Engineer: The target is a thiamine-binding protein from Nesterenkonia, possibly one domain of it: MLVAFSVAPATADTPEGSVSAAVAEAVRIVRASGLPHETTSMFTTLEGEWDEVFEVIRRATDAVTAVSSRVSLVIKADIRPGFTHQLTEKVTRLEQQLNRE

The starting binder is this antibody Fv: VH: QVQLQESGPGLVAPSQSLSITCTVSGFSLTSYWVNWVRQPPGKGLEWLGMIWDSGRTSYNSALKSRLSISKDNSKSQVFLKMNSLHTDDTARYYCAREESFEIAYWGQGTTLTVSS VL: DIVLTQSPASLSASVGETVTITCRASGNIFGLLAWYQQKQGKSPQLLVYSMYKLADGVPSRFSGSGSGTQYSLKINSLQPEDFGSYYCQHQNLFSSTFGGGTKLEIK

Co-folded model of the target and the binder:
Amino acid sequence: MLVAFSVAPATADTPEGSVSAAVAEAVRIVRASGLPHETTSMFTTLEGEWDEVFEVIRRATDAVTAVSSRVSLVIKADIRPGFTHQLTEKVTRLEQQLNRE
Amino acid sequence: QVQLQESGPGLVAPSQSLSITCTVSGFSLTSYWVNWVRQPPGKGLEWLGMIWDSGRTSYNSALKSRLSISKDNSKSQVFLKMNSLHTDDTARYYCAREESFEIAYWGQGTTLTVSS
Amino acid sequence: DIVLTQSPASLSASVGETVTITCRASGNIFGLLAWYQQKQGKSPQLLVYSMYKLADGVPSRFSGSGSGTQYSLKINSLQPEDFGSYYCQHQNLFSSTFGGGTKLEIK
């Protein structure tokens, strides 16, 4: 499955330095997971099985709840049974379209 | 205080099976992963496998056919079983708690000797 | 599967010297490397995690660094208690692996 998620503090009283450290830890958890991933300015996309993807999201969320009393978590999943390597295929198609001139 | 303690048979004959119990305290097995690691005498550390808080397991690919890891959350125990023992399986066996993809807390280890 | 190649396998040094131990990964591990110290007859102890962060109670004479596939542990001004074996380690969702170890001996 492909899952995009975004996690952020949802309270105004969290110290800025604590937020920066928590975000850095969340990014490290994604990179450490061994799952295919892609990070944009707004969302991180993961590819994997249900328990693999949600374990990463849980650990990333825990890094933010360690410094914030409220957390905003947004998750969007694209579930296509029997399909894998979706991240690589999407990037390849875009590059092919850009090179058609 | 986080503690892990391994207990096992000490001496086992070749071709028999090993069962080692890791008893934990100071944390819940429903919240943390546990790894098994061994060290043959005078040699380096070899990862054997792990069990997630959920009960999902992963194993060293070279040993996977002979290994089984399970746990009993209510007894705070993790179990390592290994079949078809060989003299090369002689080692000190550790259980250890994972935290943030590091192994921060180790048991003292238990020695297994495989000898006829 | 990631393979960690640790060097040197053994090292002799005197108290007060500075030593460096290296660990090379077979692929990018994004700074997810830990270092462990093991004294003879004892369990391994976490020394450095996330390649550079010192575990609680570890003296500042220890430092870790690296990126991509190349990582190192530096020990400044060796003390008598620093002699023993050192291991690098990487773990992800699926597996864990250790380097072959470095035995640090007093000269």

Where do they meet?

Analyst: The site spans two helical stretches, Glu25 to Ser33 and Asp51 to Arg59, plus loop residues Gly34 and Leu35. Target residues have no prefix, H: and L: mark the antibody's heavy and light chains, and numbering is sequential along each chain. All structures and outcomes here come from computation, with nothing measured experimentally.

Engineer: Each candidate is compared with its parent, the best design so far. What do L:Ser50Asp and L:Gln91Trp do to the starting design?

Analyst: They bring a large predicted loss. In the parent, L:Ser50 hydrogen-bonds to Arg28 and L:Gln91 grazes Ala32. Aspartate could in principle pair with arginine, and tryptophan may be too bulky, but the candidate cannot be placed reliably, so the cause stays open.

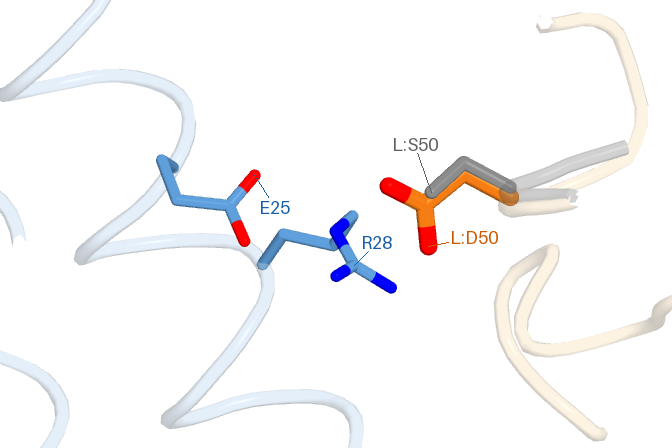
L:Ser50Asp is overlaid on the parent's pose near Glu25 and Arg28, with the old side chain gray, the new one orange and target residues blue. In every panel, a dashed line is a polar contact in that particular model; a bond that most other predictions lack is treated as absent in the text.

Engineer: What about H:Ser100Lys with L:Phe94Gly?

Analyst: That ranks far worse. The parent's H:Ser100 makes a backbone hydrogen bond to Arg28, while L:Phe94 lies against Gly34, Leu35 and Glu52. Glycine removes that ring and may loosen CDR-L3, though without a trustworthy pose neither edit can be singled out.

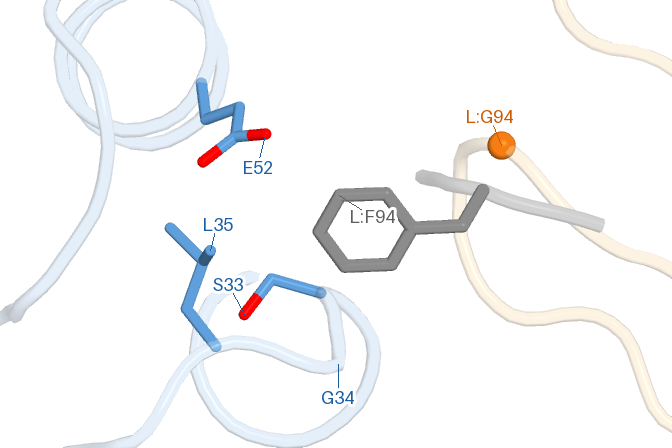
L:Phe94Gly is overlaid on the parent's pose beside Gly34, Leu35 and Glu52.

Engineer: And L:Asn92Ser with L:Leu93Tyr?

Analyst: It scores far below the parent. L:Asn92 originally rests on Gly34. L:Leu93 shares a backbone-to-backbone hydrogen bond with Ser33 and nestles among Leu35, Glu52, Glu55 and Val56. Tyrosine may not fit there, but the new arrangement is uncertain.

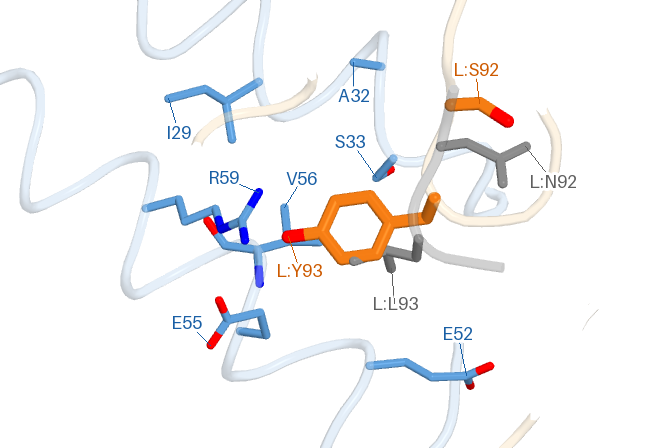
L:Leu93Tyr and L:Asn92Ser appear with Ser33, Glu52, Glu55 and Val56.

Engineer: How do H:Phe101Trp and L:His90Phe fare?

Analyst: They give a large predicted gain, and this becomes the parent. In CDR-H3, H:Trp101 keeps the Arg59 contact and trades Ala32 for Ile29. L:Phe90 meets Ala32, where histidine had no stable contact. L:Phe30 also gains Arg28, and L:Leu32 gains Ile29. Better coverage of the nonpolar Ile29 and Ala32 patch plausibly explains the pair's effect.

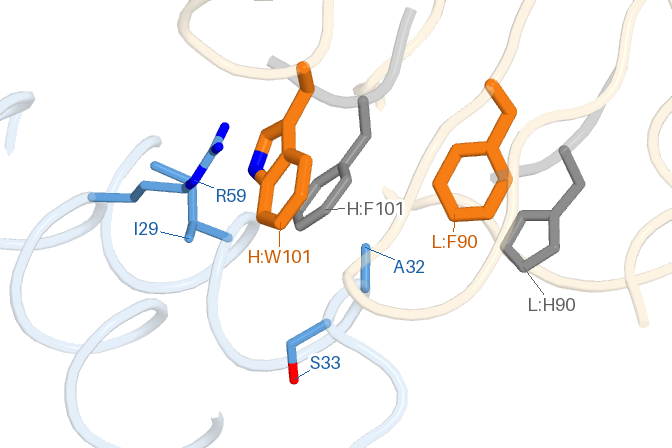
H:Phe101Trp and L:His90Phe are shown with Ile29, Ala32, Ser33 and Arg59.

Engineer: What follows from L:Ile29Glu and L:Phe90Ile?

Analyst: The modelled interaction gets weaker. L:Ile90 loses the ring's contact with Ala32, and L:Glu29 merely brushes Arg31 where isoleucine brushed Ala32. L:Phe30 comes off Arg28 and Arg31, and L:Leu32 off the target's Ile29, suggesting that CDR-L1 is unsettled.

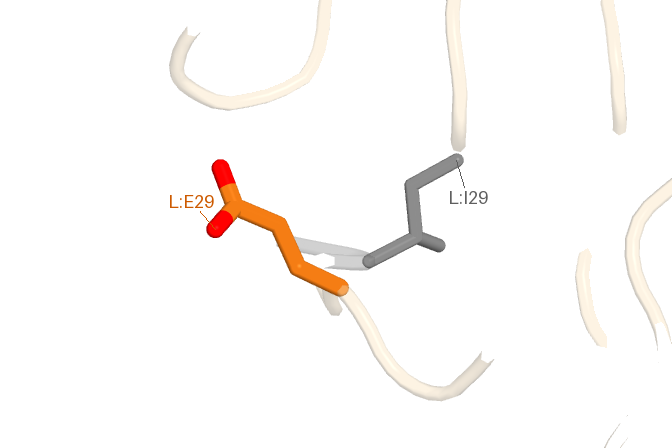
L:Ile29Glu is shown with the parent overlaid on the new pose and no target residue close enough to draw.

Engineer: What about H:Ser100Asn with the reversal H:Trp101Phe?

Analyst: It ranks about level, so the parent stays. Serine and asparagine both just skim Arg59. Phenylalanine holds Arg59 but loses Ile29, which hints that tryptophan's extra reach is dispensable.

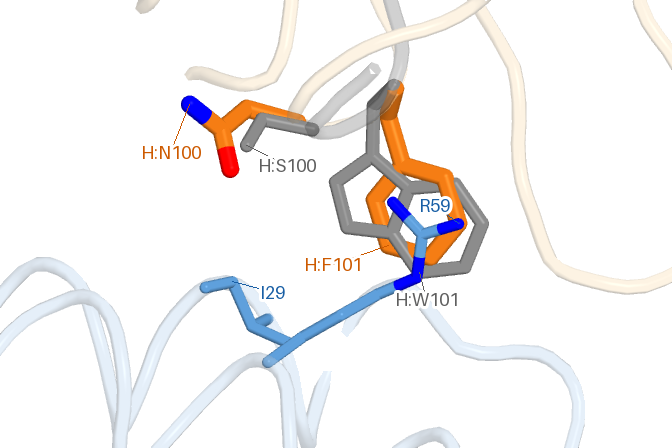
H:Trp101Phe and H:Ser100Asn appear beside Ile29 and Arg59.

Engineer: And L:Phe30Tyr with L:Leu32Met?

Analyst: This scores above the parent, and both edits carry forward. The contacts don't explain why: either ring lies on Arg28, Arg31 and Ala32, and methionine, like leucine, covers Arg28, Ile29 and Ala32. A subtly closer fit is possible.

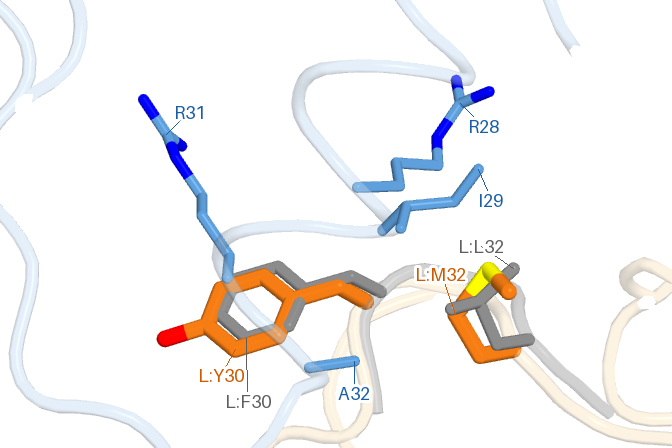
L:Phe30Tyr and L:Leu32Met are drawn with Arg28, Ile29, Arg31 and Ala32.

Engineer: What happens with H:Ser100Leu and L:Leu93Pro?

Analyst: The modelled interaction gets much weaker. Where serine hardly reached Arg59, H:Leu100 makes a backbone hydrogen bond to it and leans on it and Asp62. L:Asn92 also gains a hydrogen bond to Ala32's backbone. But L:Pro93 touches only Ser33, losing the backbone bond and leucine's contacts with Leu35, Glu52, Glu55 and Val56, while L:Met32 leaves Arg28. Those losses probably outweigh the additions.

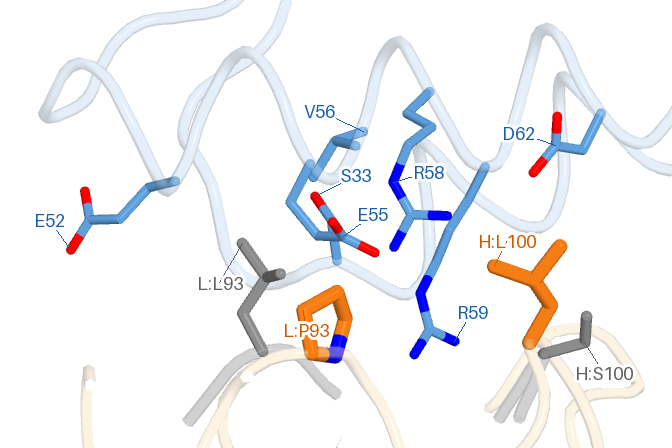
L:Leu93Pro and H:Ser100Leu appear with Ser33, Val56, Arg59 and Asp62.

Engineer: How about L:Tyr30Lys and L:Phe90Arg?

Analyst: The candidate ranks worse. Tyrosine's packing along the helix gives way to glancing contacts with Arg31 and His37, and L:Arg90 loses Ala32. New contacts from H:Trp101 and L:Asn92 apparently cannot compensate. Positive charges may also sit poorly near Arg28 and Arg31.

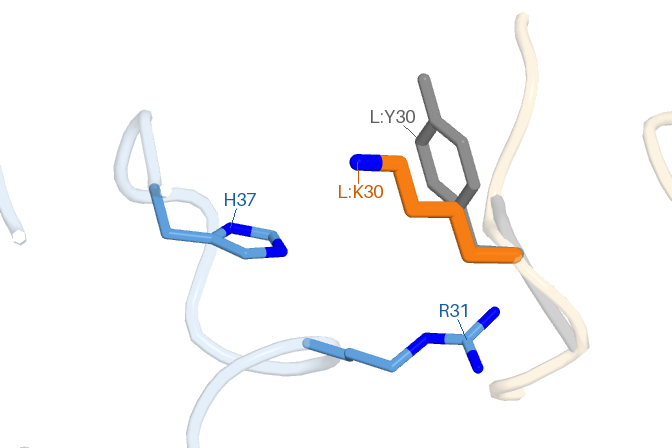
L:Tyr30Lys is shown near Arg31 and His37, with the parent overlaid on the new pose.

Engineer: And L:Tyr30His with L:Leu93Phe?

Analyst: That is a large predicted loss, with no dependable pose. Histidine offers less surface to Arg28, Arg31 and Ala32, and phenylalanine may crowd leucine's niche by Leu35 and Val56. Both explanations are inferences.

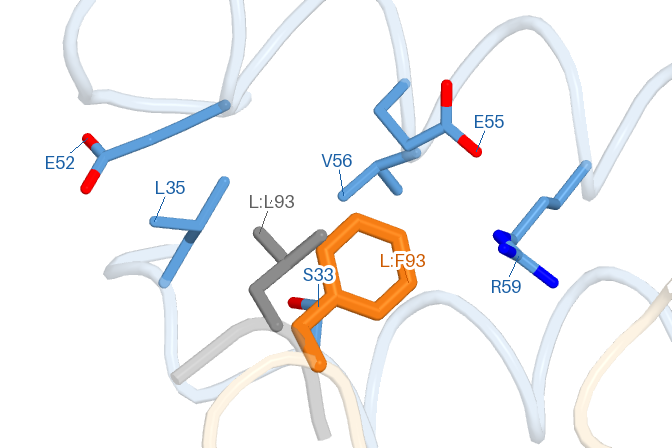
L:Leu93Phe is drawn with Ser33, Leu35, Glu52, Glu55 and Val56.

Engineer: What do H:Arg56Met and L:Phe90Tyr do?

Analyst: They score far below the parent. Methionine cannot reproduce H:Arg56's salt bridges to Asp51 and Glu52, and tyrosine adds a polar hydroxyl to the ring on Ala32. Either could hurt, and the modelled complex is too uncertain to say which.

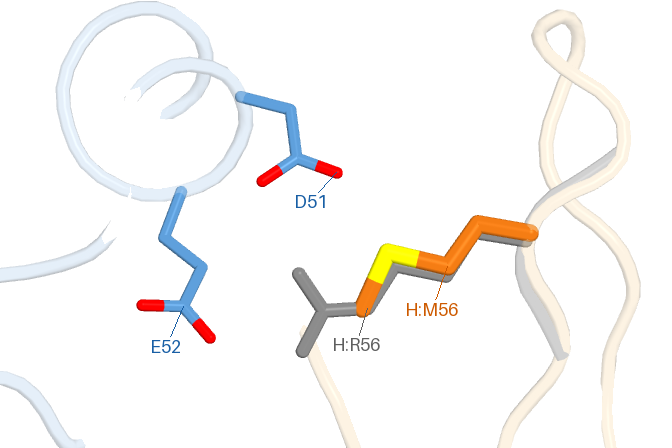
H:Arg56Met is overlaid on the parent's pose beside Asp51 and Glu52.

Engineer: What about H:Trp33Phe with H:Arg56Asn?

Analyst: It ranks worse. H:Phe33 still rests on Glu55, whereas H:Asn56 replaces the salt bridges to Asp51 and Glu52 with a hydrogen bond to Asp51. Lost charge pairing seems the likelier cause.

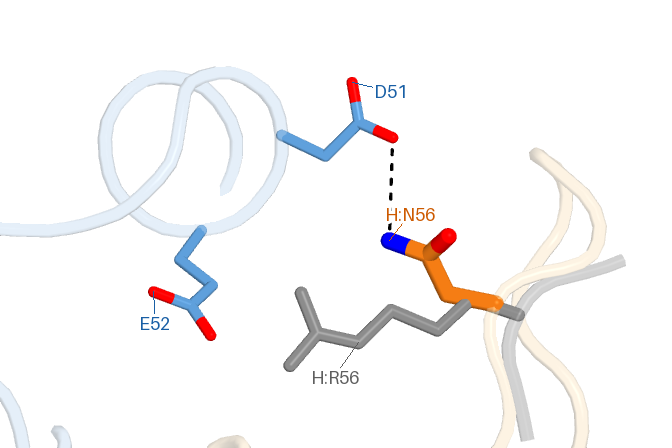
H:Arg56Asn appears with Asp51 and Glu52.

Engineer: And H:Glu102Ser with L:Ser50Pro?

Analyst: The modelled interaction gets stronger, making this the parent. H:Glu102 has already lost its starting salt bridge to Arg28, L:Ser50 only grazes Glu25, and neither replacement holds a target contact. Elsewhere, H:Trp52 gains Glu55, L:Met51 gains Glu25, and L:Tyr30 forms a backbone hydrogen bond to Arg28. The benefit looks indirect, perhaps through loop shape.

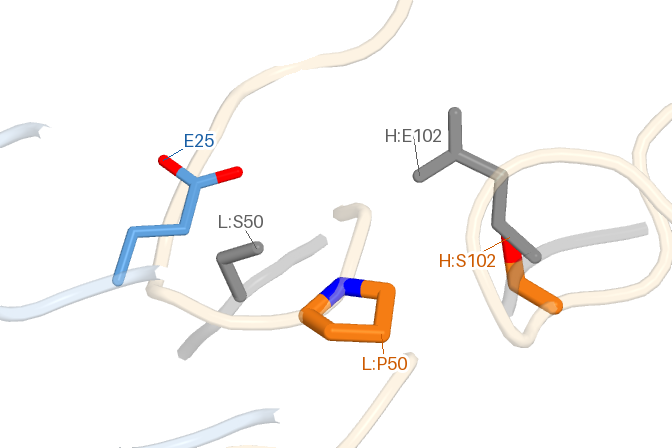
L:Ser50Pro and H:Glu102Ser are shown with Glu25.

Engineer: How do L:Gln91Met and L:Leu93Ile compare?

Analyst: They score about the same and are not kept. Neither L:Gln91 nor its replacement steadily engages the target. L:Ile93 loses Ser33 and Glu55, and H:Trp52 loses Glu52, but isoleucine retains Leu35, Glu52 and Val56. That aliphatic packing may matter more than the backbone bond.

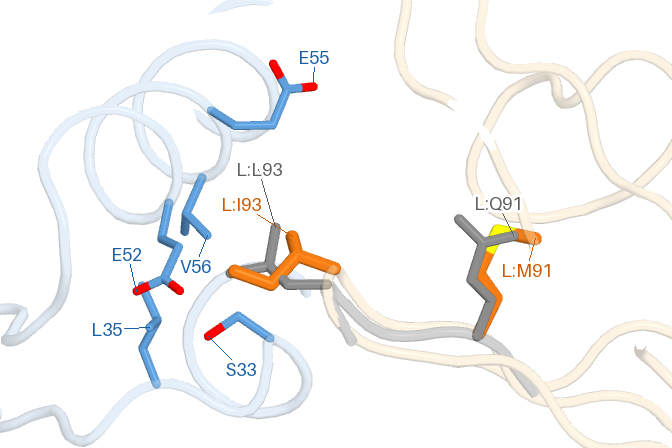
L:Leu93Ile and L:Gln91Met appear with Ser33, Leu35, Glu52, Glu55 and Val56.

Engineer: What about L:Gly31Asp and L:Ser95Gly?

Analyst: The ranking is essentially unchanged, and the parent stays. L:Asp31 turns a faint contact with Arg28 into packing and a salt bridge, but L:Tyr30 loses its backbone bond to that arginine, possibly cancelling the benefit. Neither L:Ser95 nor glycine there makes a lasting contact.

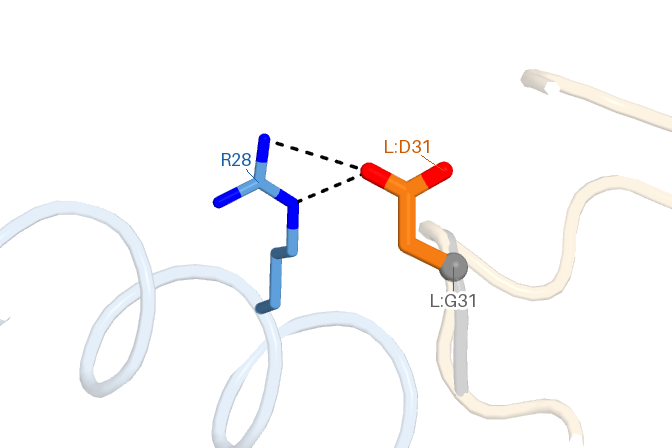
L:Gly31Asp is drawn beside Arg28.

Engineer: Which design is best overall?

Analyst: The one carrying H:Phe101Trp, H:Glu102Ser, L:Phe30Tyr, L:Leu32Met, L:Ser50Pro and L:His90Phe. It ranks far better than the start, and its interface is confidently predicted. Its sequence is: VH: QVQLQESGPGLVAPSQSLSITCTVSGFSLTSYWVNWVRQPPGKGLEWLGMIWDSGRTSYNSALKSRLSISKDNSKSQVFLKMNSLHTDDTARYYCAREESWSIAYWGQGTTLTVSS VL: DIVLTQSPASLSASVGETVTITCRASGNIYGMLAWYQQKQGKSPQLLVYPMYKLADGVPSRFSGSGSGTQYSLKINSLQPEDFGSYYCQFQNLFSSTFGGGTKLEIK

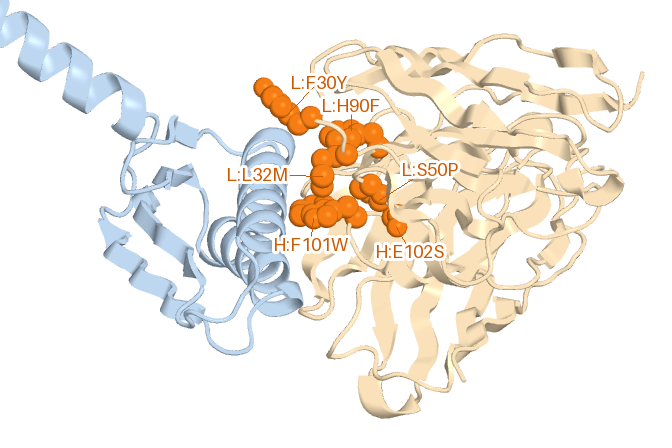
The whole complex shows the target in pale blue, the binder in pale orange and side chains changed from the start as orange spheres.

Engineer: So what does this target want from a binder?

Analyst: Edits come in pairs, so single-position preferences are inferred. The predictions favor broad, mostly nonpolar cover from Arg28 to Ala32, supplied by the rings of L:Tyr30 and L:Phe90 and the flexible L:Met32. They favor an aromatic such as H:Trp101 against Arg59, and aliphatic L:Leu93 or isoleucine by Leu35 and Val56, with L:Phe94 alongside. Around that core, H:Arg56 pairs with Asp51 and Glu52. H:Glu98 pairs with Arg59 and L:Lys53 with Glu25, though neither is varied.

They disfavor rings or proline in place of L:Leu93, stripping L:Phe94 to glycine, neutralizing H:Arg56, and swapping L:Tyr30 and L:Phe90 for positive residues. An added salt bridge or hydrogen bond need not bring a predicted gain when existing contacts are lost with it.